# Mutating a nanobody against a bacterial HMA domain-containing protein

The target was an HMA domain-containing protein from bacteria: MQTVTLNIEGMHCGGCVKTVERVLNGLDGVTQVDVNLEHACATIQYDTNRVSIAQLIDVVENAGFDVQPI

The starting nanobody, numbered sequentially along the chain, was: EVQLVESGGGLVQAGGSLRLFCAASGFTFSTGQTAWLRQAPGKRREWVATIYSFGNTLYADSVKDRFTISRDNAKNTVSLQMNSLKPEDTAIYFCARAEYYSVGGRSGSRIYWGQGTQVTVSS

Folding the sequences together gives this model.
């Protein structure tokens, strides 16, 4: 299990937060997602054997946001 | 108070090397996640490399095998060794840290940014 933080630009409301939560939780191996709208970031706990940081980034970018792994 | 200060930027010829440093006050790098990012004129900020609290590293494809991120716990610094520099590496380089917190069993993070250091690679 590993914890990472992604910087997510383009989140402006609670609906964006729910979208980010949904796409991240949809990945098999993600165990916890916390989205902080004020700090424009998501904190993700995940199983490194089942999902990669590249996949985490990809699902959030495909949902329409700009992502940077911090 | 958490503060990050970058240093080591400058002008270098293509093919050359530079080493950037990120110094911290108010926290220790061994307890968090630290990254380098860069922003070239007229472009969006681009992620470069990350070092995790357990020492694992990750690199953007554009800098893989040329750049090395490392942490010196004794000096409480994170550095970025940049080799084989190219004109497209010209940018302001920022260090950033994700500081984790937990309240009532919920985990989150705050992101802190440095002011940036200019790297210019001439052809």
């Amino acid at each position: 299990m590993q914890t990472v933080t992604l910087n997510i630009e383009g989140m402006h409301c609670g609906g964006c937060v729910k979208t980010v939560e949904r796409v991240l939780n949809g990945l098999d191996g993600v165990t916890q997602v916390d989205v902080n709208l004020e700090h424009a970031c998501a904190t993700i706990q995940y199983d490194t054997n089942r999902v990669s940081i590249a996949q985490l980034i990809d699902v959030v970018e495909n949902a329409g946001f700009d992502v940077q792994p911090i | 108070e958490v503060q990050l200060v970058e240093s080591g930027g400058g002008l270098v010829q293509a093919g050359g090397s530079l080493r950037l440093f990120c110094a911290a006050s108010g926290f220790t790098f061994s307890t968090g996640q630290t990254a380098w990012l860069r922003q070239a004129p007229g472009k969006r900020r681009e992620w470069v490399a990350t070092i995790y609290s357990f020492g694992n590293t990750l690199y953007a494809d554009s800098v893989k095998d040329r750049f090395t991120i490392s942490r010196d716990n004794a000096k409480n610094t994170v550095s970025l060794q940049m080799n084989s520099l190219k004109p497209e590496d010209t940018a302001i380089y920022f260090c950033a840290r994700a500081e984790y917190y937990s309240v009532g069993g919920r985990s989150g993070s705050r992101i802190y940014w440095g002011q940036g250091t200019q790297v210019t690679v001439s052809s």

All structures and binding outcomes here came from computational prediction, and none was measured.

## G108Q

Binder G108, in CDR3, only grazed target D34 and T43. Replacing it with glutamine gave a large predicted gain, and this mutant became the current lead. Q108 lay against target D34, and binder Y100 gained a hydrogen bond to the target T5 backbone, although some CDR1 and CDR2 contacts were lost. The side chain probably covered surface that glycine left bare, and may also have steadied the loop.

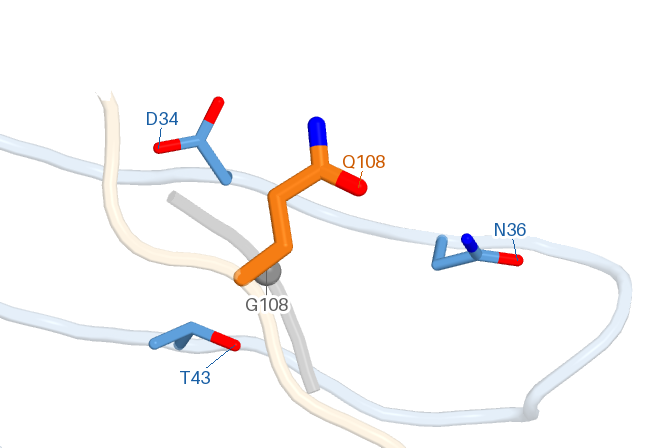
G108Q is shown with the old side chain in gray, the new one in orange, and target D34, N36 and T43 in blue. Dashes in these pictures mark polar contacts in a single prediction; only those that persist from model to model count as bonds in the text.

## R106S+R110H

In CDR3, R106 touched target Q32, hydrogen-bonded to the V33 backbone and formed a salt bridge with D34, while binder R110 rested on target H39. The double mutation brought a large predicted loss. The mutant could not be placed reliably on the target, so no contacts could show which change mattered.

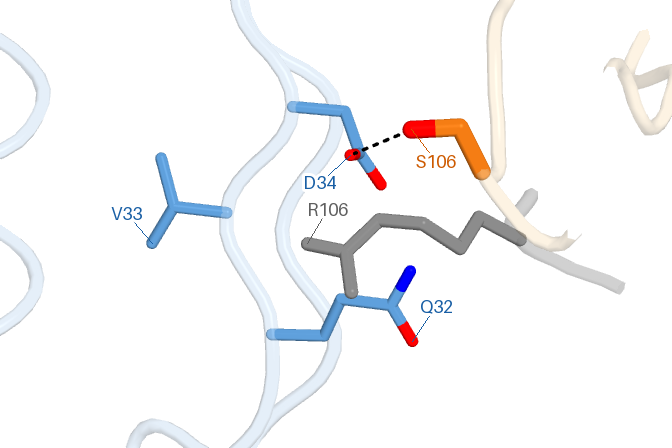
R106S is shown with target Q32, V33 and D34.

## T50Y+R106L

This mutant altered CDR2 T50, which just brushed target I70, and R106, which reached target Q32 through D34. A large predicted loss followed, with no trustworthy binding geometry. Tyrosine may have been too bulky, and leucine could not form arginine's polar bonds, but the effects were not separable.

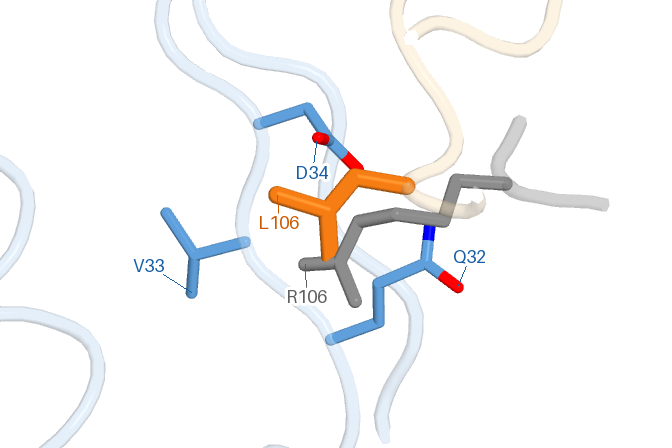
R106L is shown with target Q32, V33 and D34, with the mutant laid onto the earlier design's pose.

## F54D+S107T

F54 in CDR2 had no consistent target contact, whereas S107 in CDR3 hydrogen-bonded through its backbone to target Q32. Together the mutations produced a predicted gain, and both were carried forward. T107 kept the backbone bond and added a hydrogen bond to target Q45, while D54 found no steady partner. That made threonine the easier explanation, though neither mutation was tested alone.

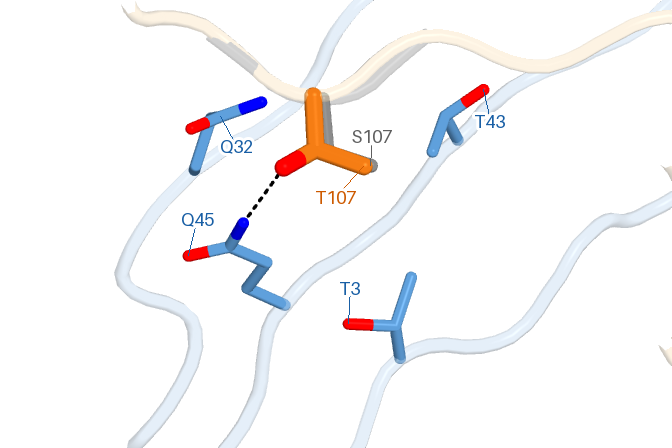
S107T is shown with target T3, Q32, T43 and Q45.

## T50H

Here histidine replaced CDR2 T50, which still only skimmed target I70. The result was a predicted loss against the current lead. H50 made fuller contact with I70, so the contacts alone did not explain it. Fitting a larger polar ring there may have cost more than it returned.

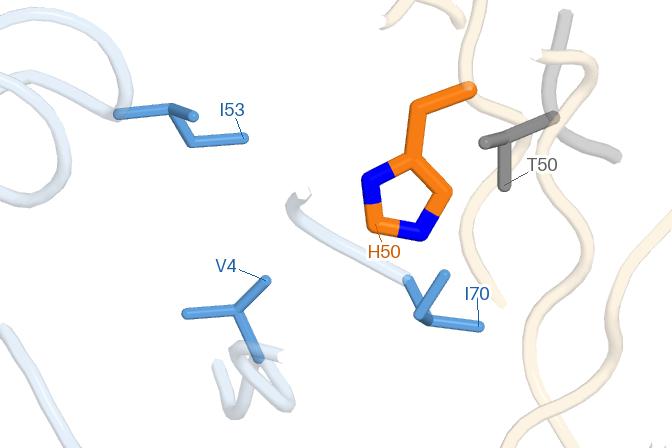
T50H is shown with target V4, I53 and I70.

## R97G+R106G

Two CDR3 arginines became glycine: R97, in marginal contact with target I70, and R106, which touched target Q32 and paired with the charge of D34. This mutant showed a predicted loss. Both glycines only brushed the target, the salt bridge disappeared, and binder Q108 came off D34, despite new contacts elsewhere. The loop had plausibly become too flexible.

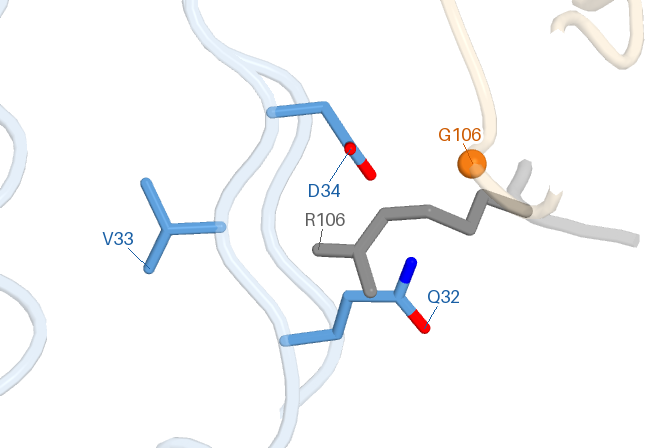
R106G is shown with target Q32, V33 and D34.

## A98L

A98, near the start of CDR3, sat against target T5 and I70. Leucine left predicted binding essentially unchanged and was not kept. L98 touched the same residues, but binder A96 lost its contact with I70 and Y100 its bond to the T5 backbone. Any benefit from the extra hydrophobic surface seemed to be offset by disturbed neighbors.

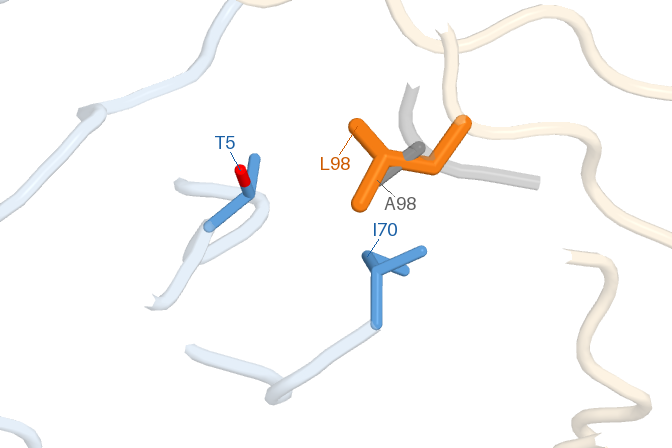
A98L is shown with target T5 and I70.

## Q33S+Y52R

Q33 in CDR1 hydrogen-bonded to the backbone of target I70, and Y52 in CDR2 scarcely reached target I53. With a predicted gain, the double mutant took over as the current lead. S33 preserved the I70 bond, and R52 hydrogen-bonded to target Q2 and the T3 backbone. Binder T50 also regained a bond to the target P69 backbone. Arginine's reach and hydrogen-bond donors probably suited this polar end of the strand, although serine may have contributed.

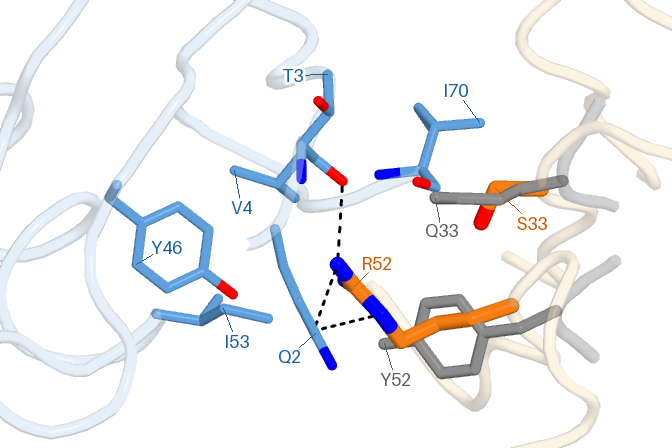
Q33S+Y52R is shown with target Q2, T3, V4, Y46, I53 and I70.

## R106F

In the current lead, CDR3 R106 leaned on target Q32 and bonded to the V33 backbone. Phenylalanine gave neither a predicted gain nor a loss, so arginine stayed. The ring lay across target Q32 and D34, apparently making up for the missing hydrogen bond. A positive charge therefore seemed dispensable here.

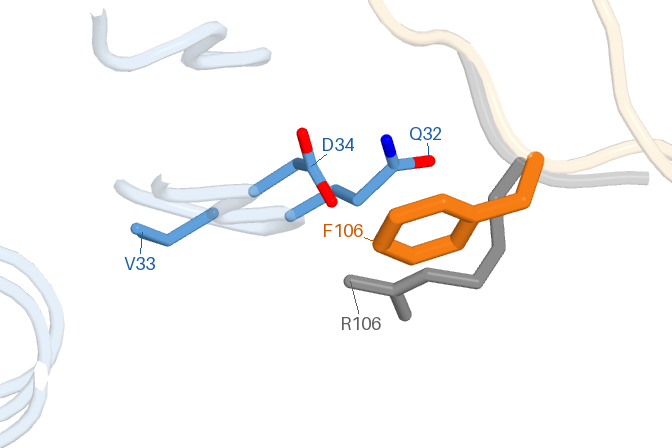
R106F is shown with target Q32, V33 and D34.

## I111S

Late in CDR3, I111 nestled among target T5, N7, C41 and I70. Shrinking it to serine caused a large predicted loss. S111 made only glancing contact with target H39 and I70, and binder S109 no longer pressed against T5. A small polar side chain probably could not fill the space where these target strands met.

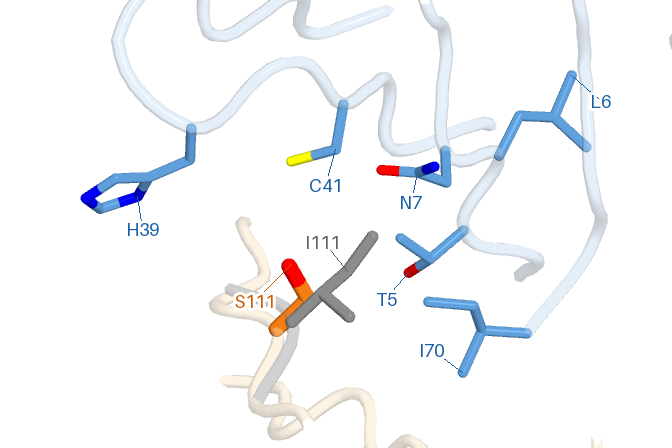
I111S is shown with target T5, L6, N7, H39, C41 and I70.

## Q108G+R110Y

These CDR3 mutations replaced Q108, which lay against target D34, and R110, which rested on target H39. The predicted loss was large, and no dependable pose emerged. Returning to glycine presumably gave up the earlier benefit of glutamine, but tyrosine's share remained unknown.

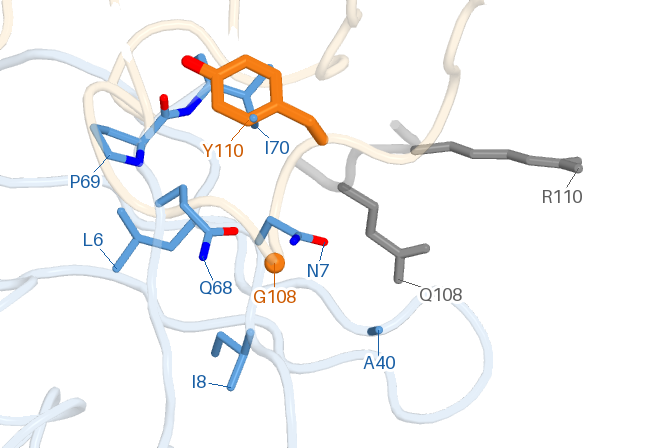
Q108G+R110Y is shown with target L6, N7, I8, A40, Q68, P69 and I70, with the mutant laid onto the earlier design's pose.

## T50S+T107I

CDR2 T50 hydrogen-bonded to the target P69 backbone, while CDR3 T107 bonded to target Q45 and, through its own backbone, to Q32. Predicted binding held level, and the current lead was retained. S50 lost the P69 bond, whereas I107 kept the Q32 bond and met Q45 through nonpolar contact. A branched side chain at 107 thus seemed workable without a hydroxyl, unless the two mutations had offset each other.

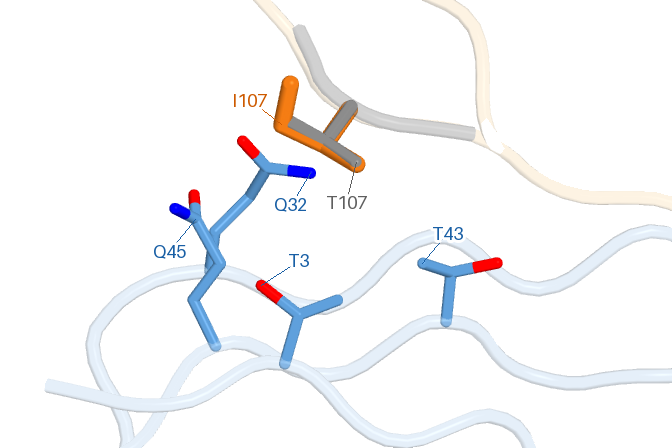
T107I is shown with target T3, Q32, T43 and Q45.

## S109T

S109 in CDR3 fitted closely against target T5 and T43, hydrogen-bonding to both and also to T43 through its backbone. Threonine added just a methyl group, yet the predicted loss was large. T109 touched target T5 and C41 and still bonded to T43, but lost the T5 hydrogen bond, and its backbone bonded to target N36 instead. Binder T107 lost its Q32 bond and Q108 its D34 contact. The site was probably too tight for a branch, forcing the loop to shift.

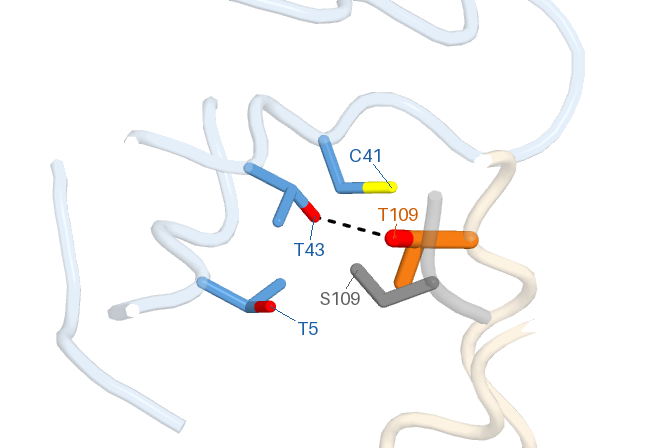
S109T is shown with target T5, C41 and T43.

## S109N+R110Q

The same serine, bonded to target T5 and T43, was mutated along with R110, the neighbor of target H39. This pair also registered a large predicted loss. N109 retained only a hydrogen bond to T43, Q110 had no stable partner, and binder Q108 left target D34. Crowding at 109 would fit the threonine result, though losing the H39 contact could have added to it.

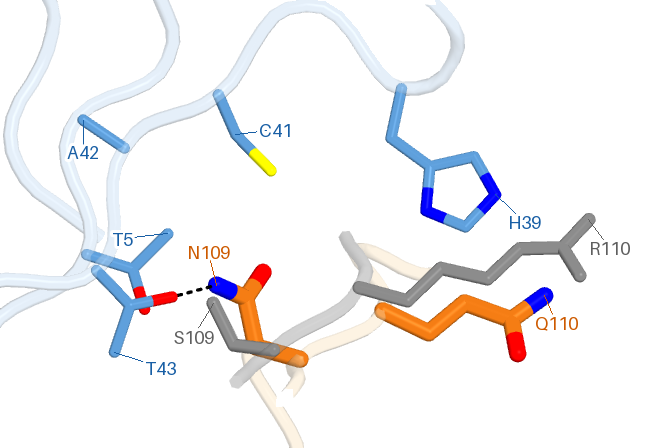
S109N+R110Q is shown with target T5, H39, C41, A42 and T43.

## A98V+S109G

Both CDR3 residues contacted target T5, with A98 also touching target I70 and S109 also bonding to T43. Changing them led to a predicted loss. V98 kept alanine's partners, but G109 held only the backbone bond to T43. Since leucine had been tolerated at 98, the missing serine hydroxyl was the likelier cause, although it was not isolated.

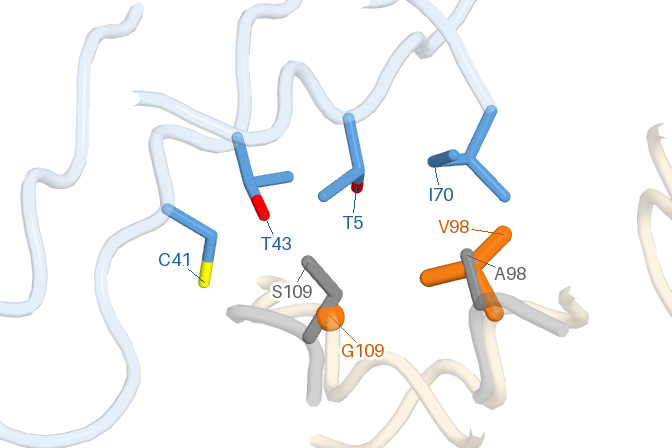
A98V+S109G is shown with target T5, C41, T43 and I70.

## R106S+S109G

This CDR3 mutant shortened R106, which engaged target Q32 and V33, and removed the S109 side chain from target T5 and T43. Again there was a predicted loss. S106 hardly reached Q32, and G109 kept just its backbone bond. Both G109 mutants suffered less than those with threonine or asparagine, suggesting that a gap at 109 was easier to bear than extra bulk.

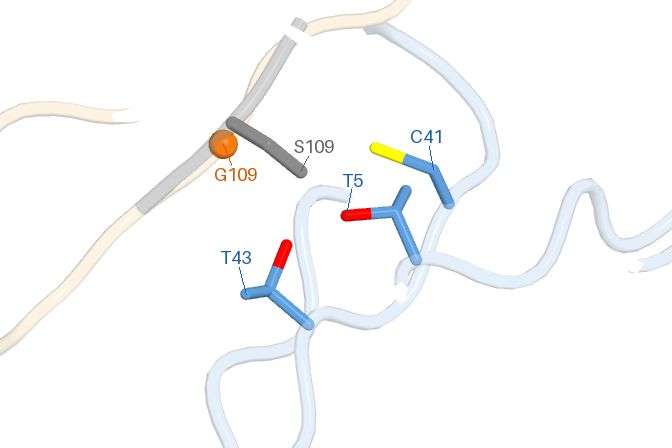
S109G is shown with target T5, C41 and T43.

## Q108K+I111T

Within CDR3, Q108 contacted target D34, and I111 sat among target T5, N7, C41 and I70. The mutant came out about even with the current lead in predicted binding and was not adopted. K108 added a salt bridge to D34. T111 stayed against C41 and I70 and hydrogen-bonded to target H39. Unlike serine, threonine kept a branch and a methyl group, which may have preserved enough packing, or the salt bridge may have masked a cost.

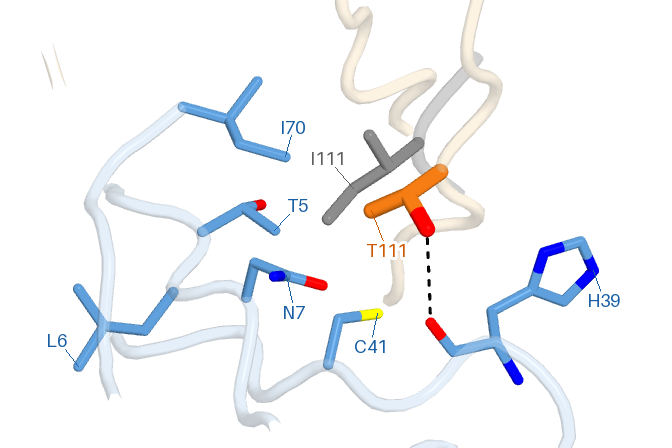
I111T is shown with target T5, L6, N7, H39, C41 and I70.

## A98Y

Tyrosine replaced the small CDR3 alanine that faced target T5 and I70. A large predicted loss resulted. The nanobody adopted a different pose, with Y98 against target L27 and V59. The original site had accommodated leucine but probably had no room for a long, rigid aromatic side chain.

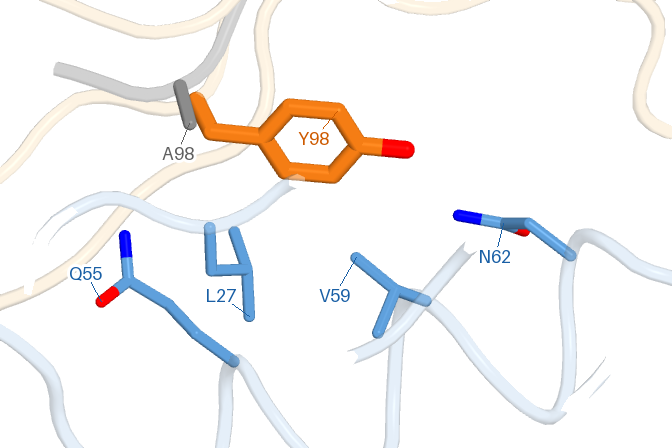
A98Y is shown with target L27, Q55, V59 and N62, with the earlier binder laid onto the mutant's pose.

## Y100S+Q108Y

In CDR3, Y100 covered target T3, T5 and T43 and hydrogen-bonded to the side chain and backbone of T5, while Q108 touched target D34. The exchange ended in a predicted loss. S100 made only faint contact with T5. Y108 spread over target D34, V35 and N36, and binder T107 traded its Q32 and Q45 bonds for a backbone bond to D34. The broader contact at 108 probably failed to repay the missing ring at 100, though either mutation could have hurt.

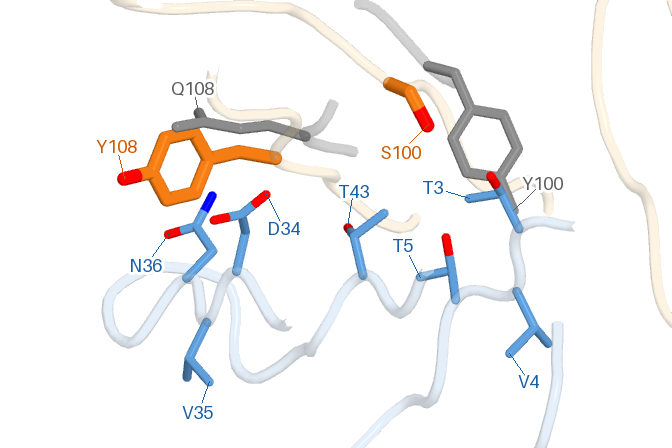
Y100S+Q108Y is shown with target T3, V4, T5, D34, V35, N36 and T43.

## The final design and what the target favored

The best design overall was the lead established by Q33S+Y52R. It carried Q33S+Y52R+F54D+S107T+G108Q and showed a large predicted gain over the start, with moderate confidence in its modelled interface.

Its sequence was: EVQLVESGGGLVQAGGSLRLFCAASGFTFSTGSTAWLRQAPGKRREWVATIRSDGNTLYADSVKDRFTISRDNAKNTVSLQMNSLKPEDTAIYFCARAEYYSVGGRTQSRIYWGQGTQVTVSS

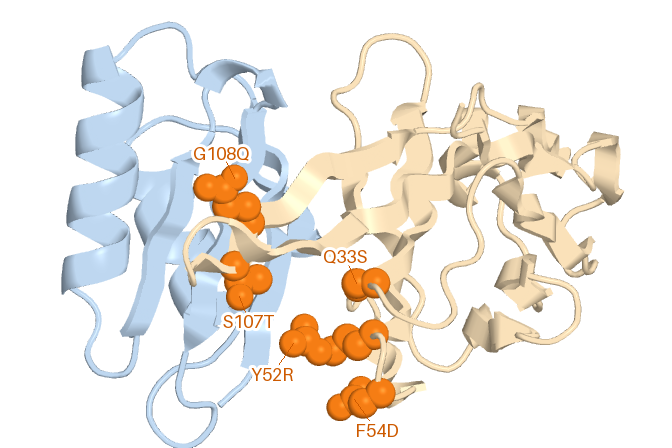
The final complex is shown with the target in pale blue, the binder in pale orange, and side chains that differ from the start as orange spheres.

The predictions favored a CDR3 fitted closely to the target's strands around T5 and T43. That meant a small, unbranched hydroxyl side chain at binder 109, a branched residue such as isoleucine at 111 against target C41 and I70, and probably tyrosine at 100. Position 108 did better with a side chain that reached target D34, such as glutamine, while alanine was enough at 98. Position 106 accepted arginine or phenylalanine, and 107 appeared to accept threonine or isoleucine.

Around that core, binder S33, A35, L37, W47 and T50 held target Q68 through I70, and binder R44 formed a salt bridge with target D66. The favored design also placed a long hydrogen-bond donor, R52, by target Q2 and T3.

The predictions argued against enlarging binder 109, putting rings at 50 or 98, using serine at 111, or introducing glycine at 106, 108 or 109, although much of the glycine evidence came from paired mutations. Every mutant that replaced R110, beside target H39, showed a large predicted loss, so keeping it looked prudent even though it was never changed alone.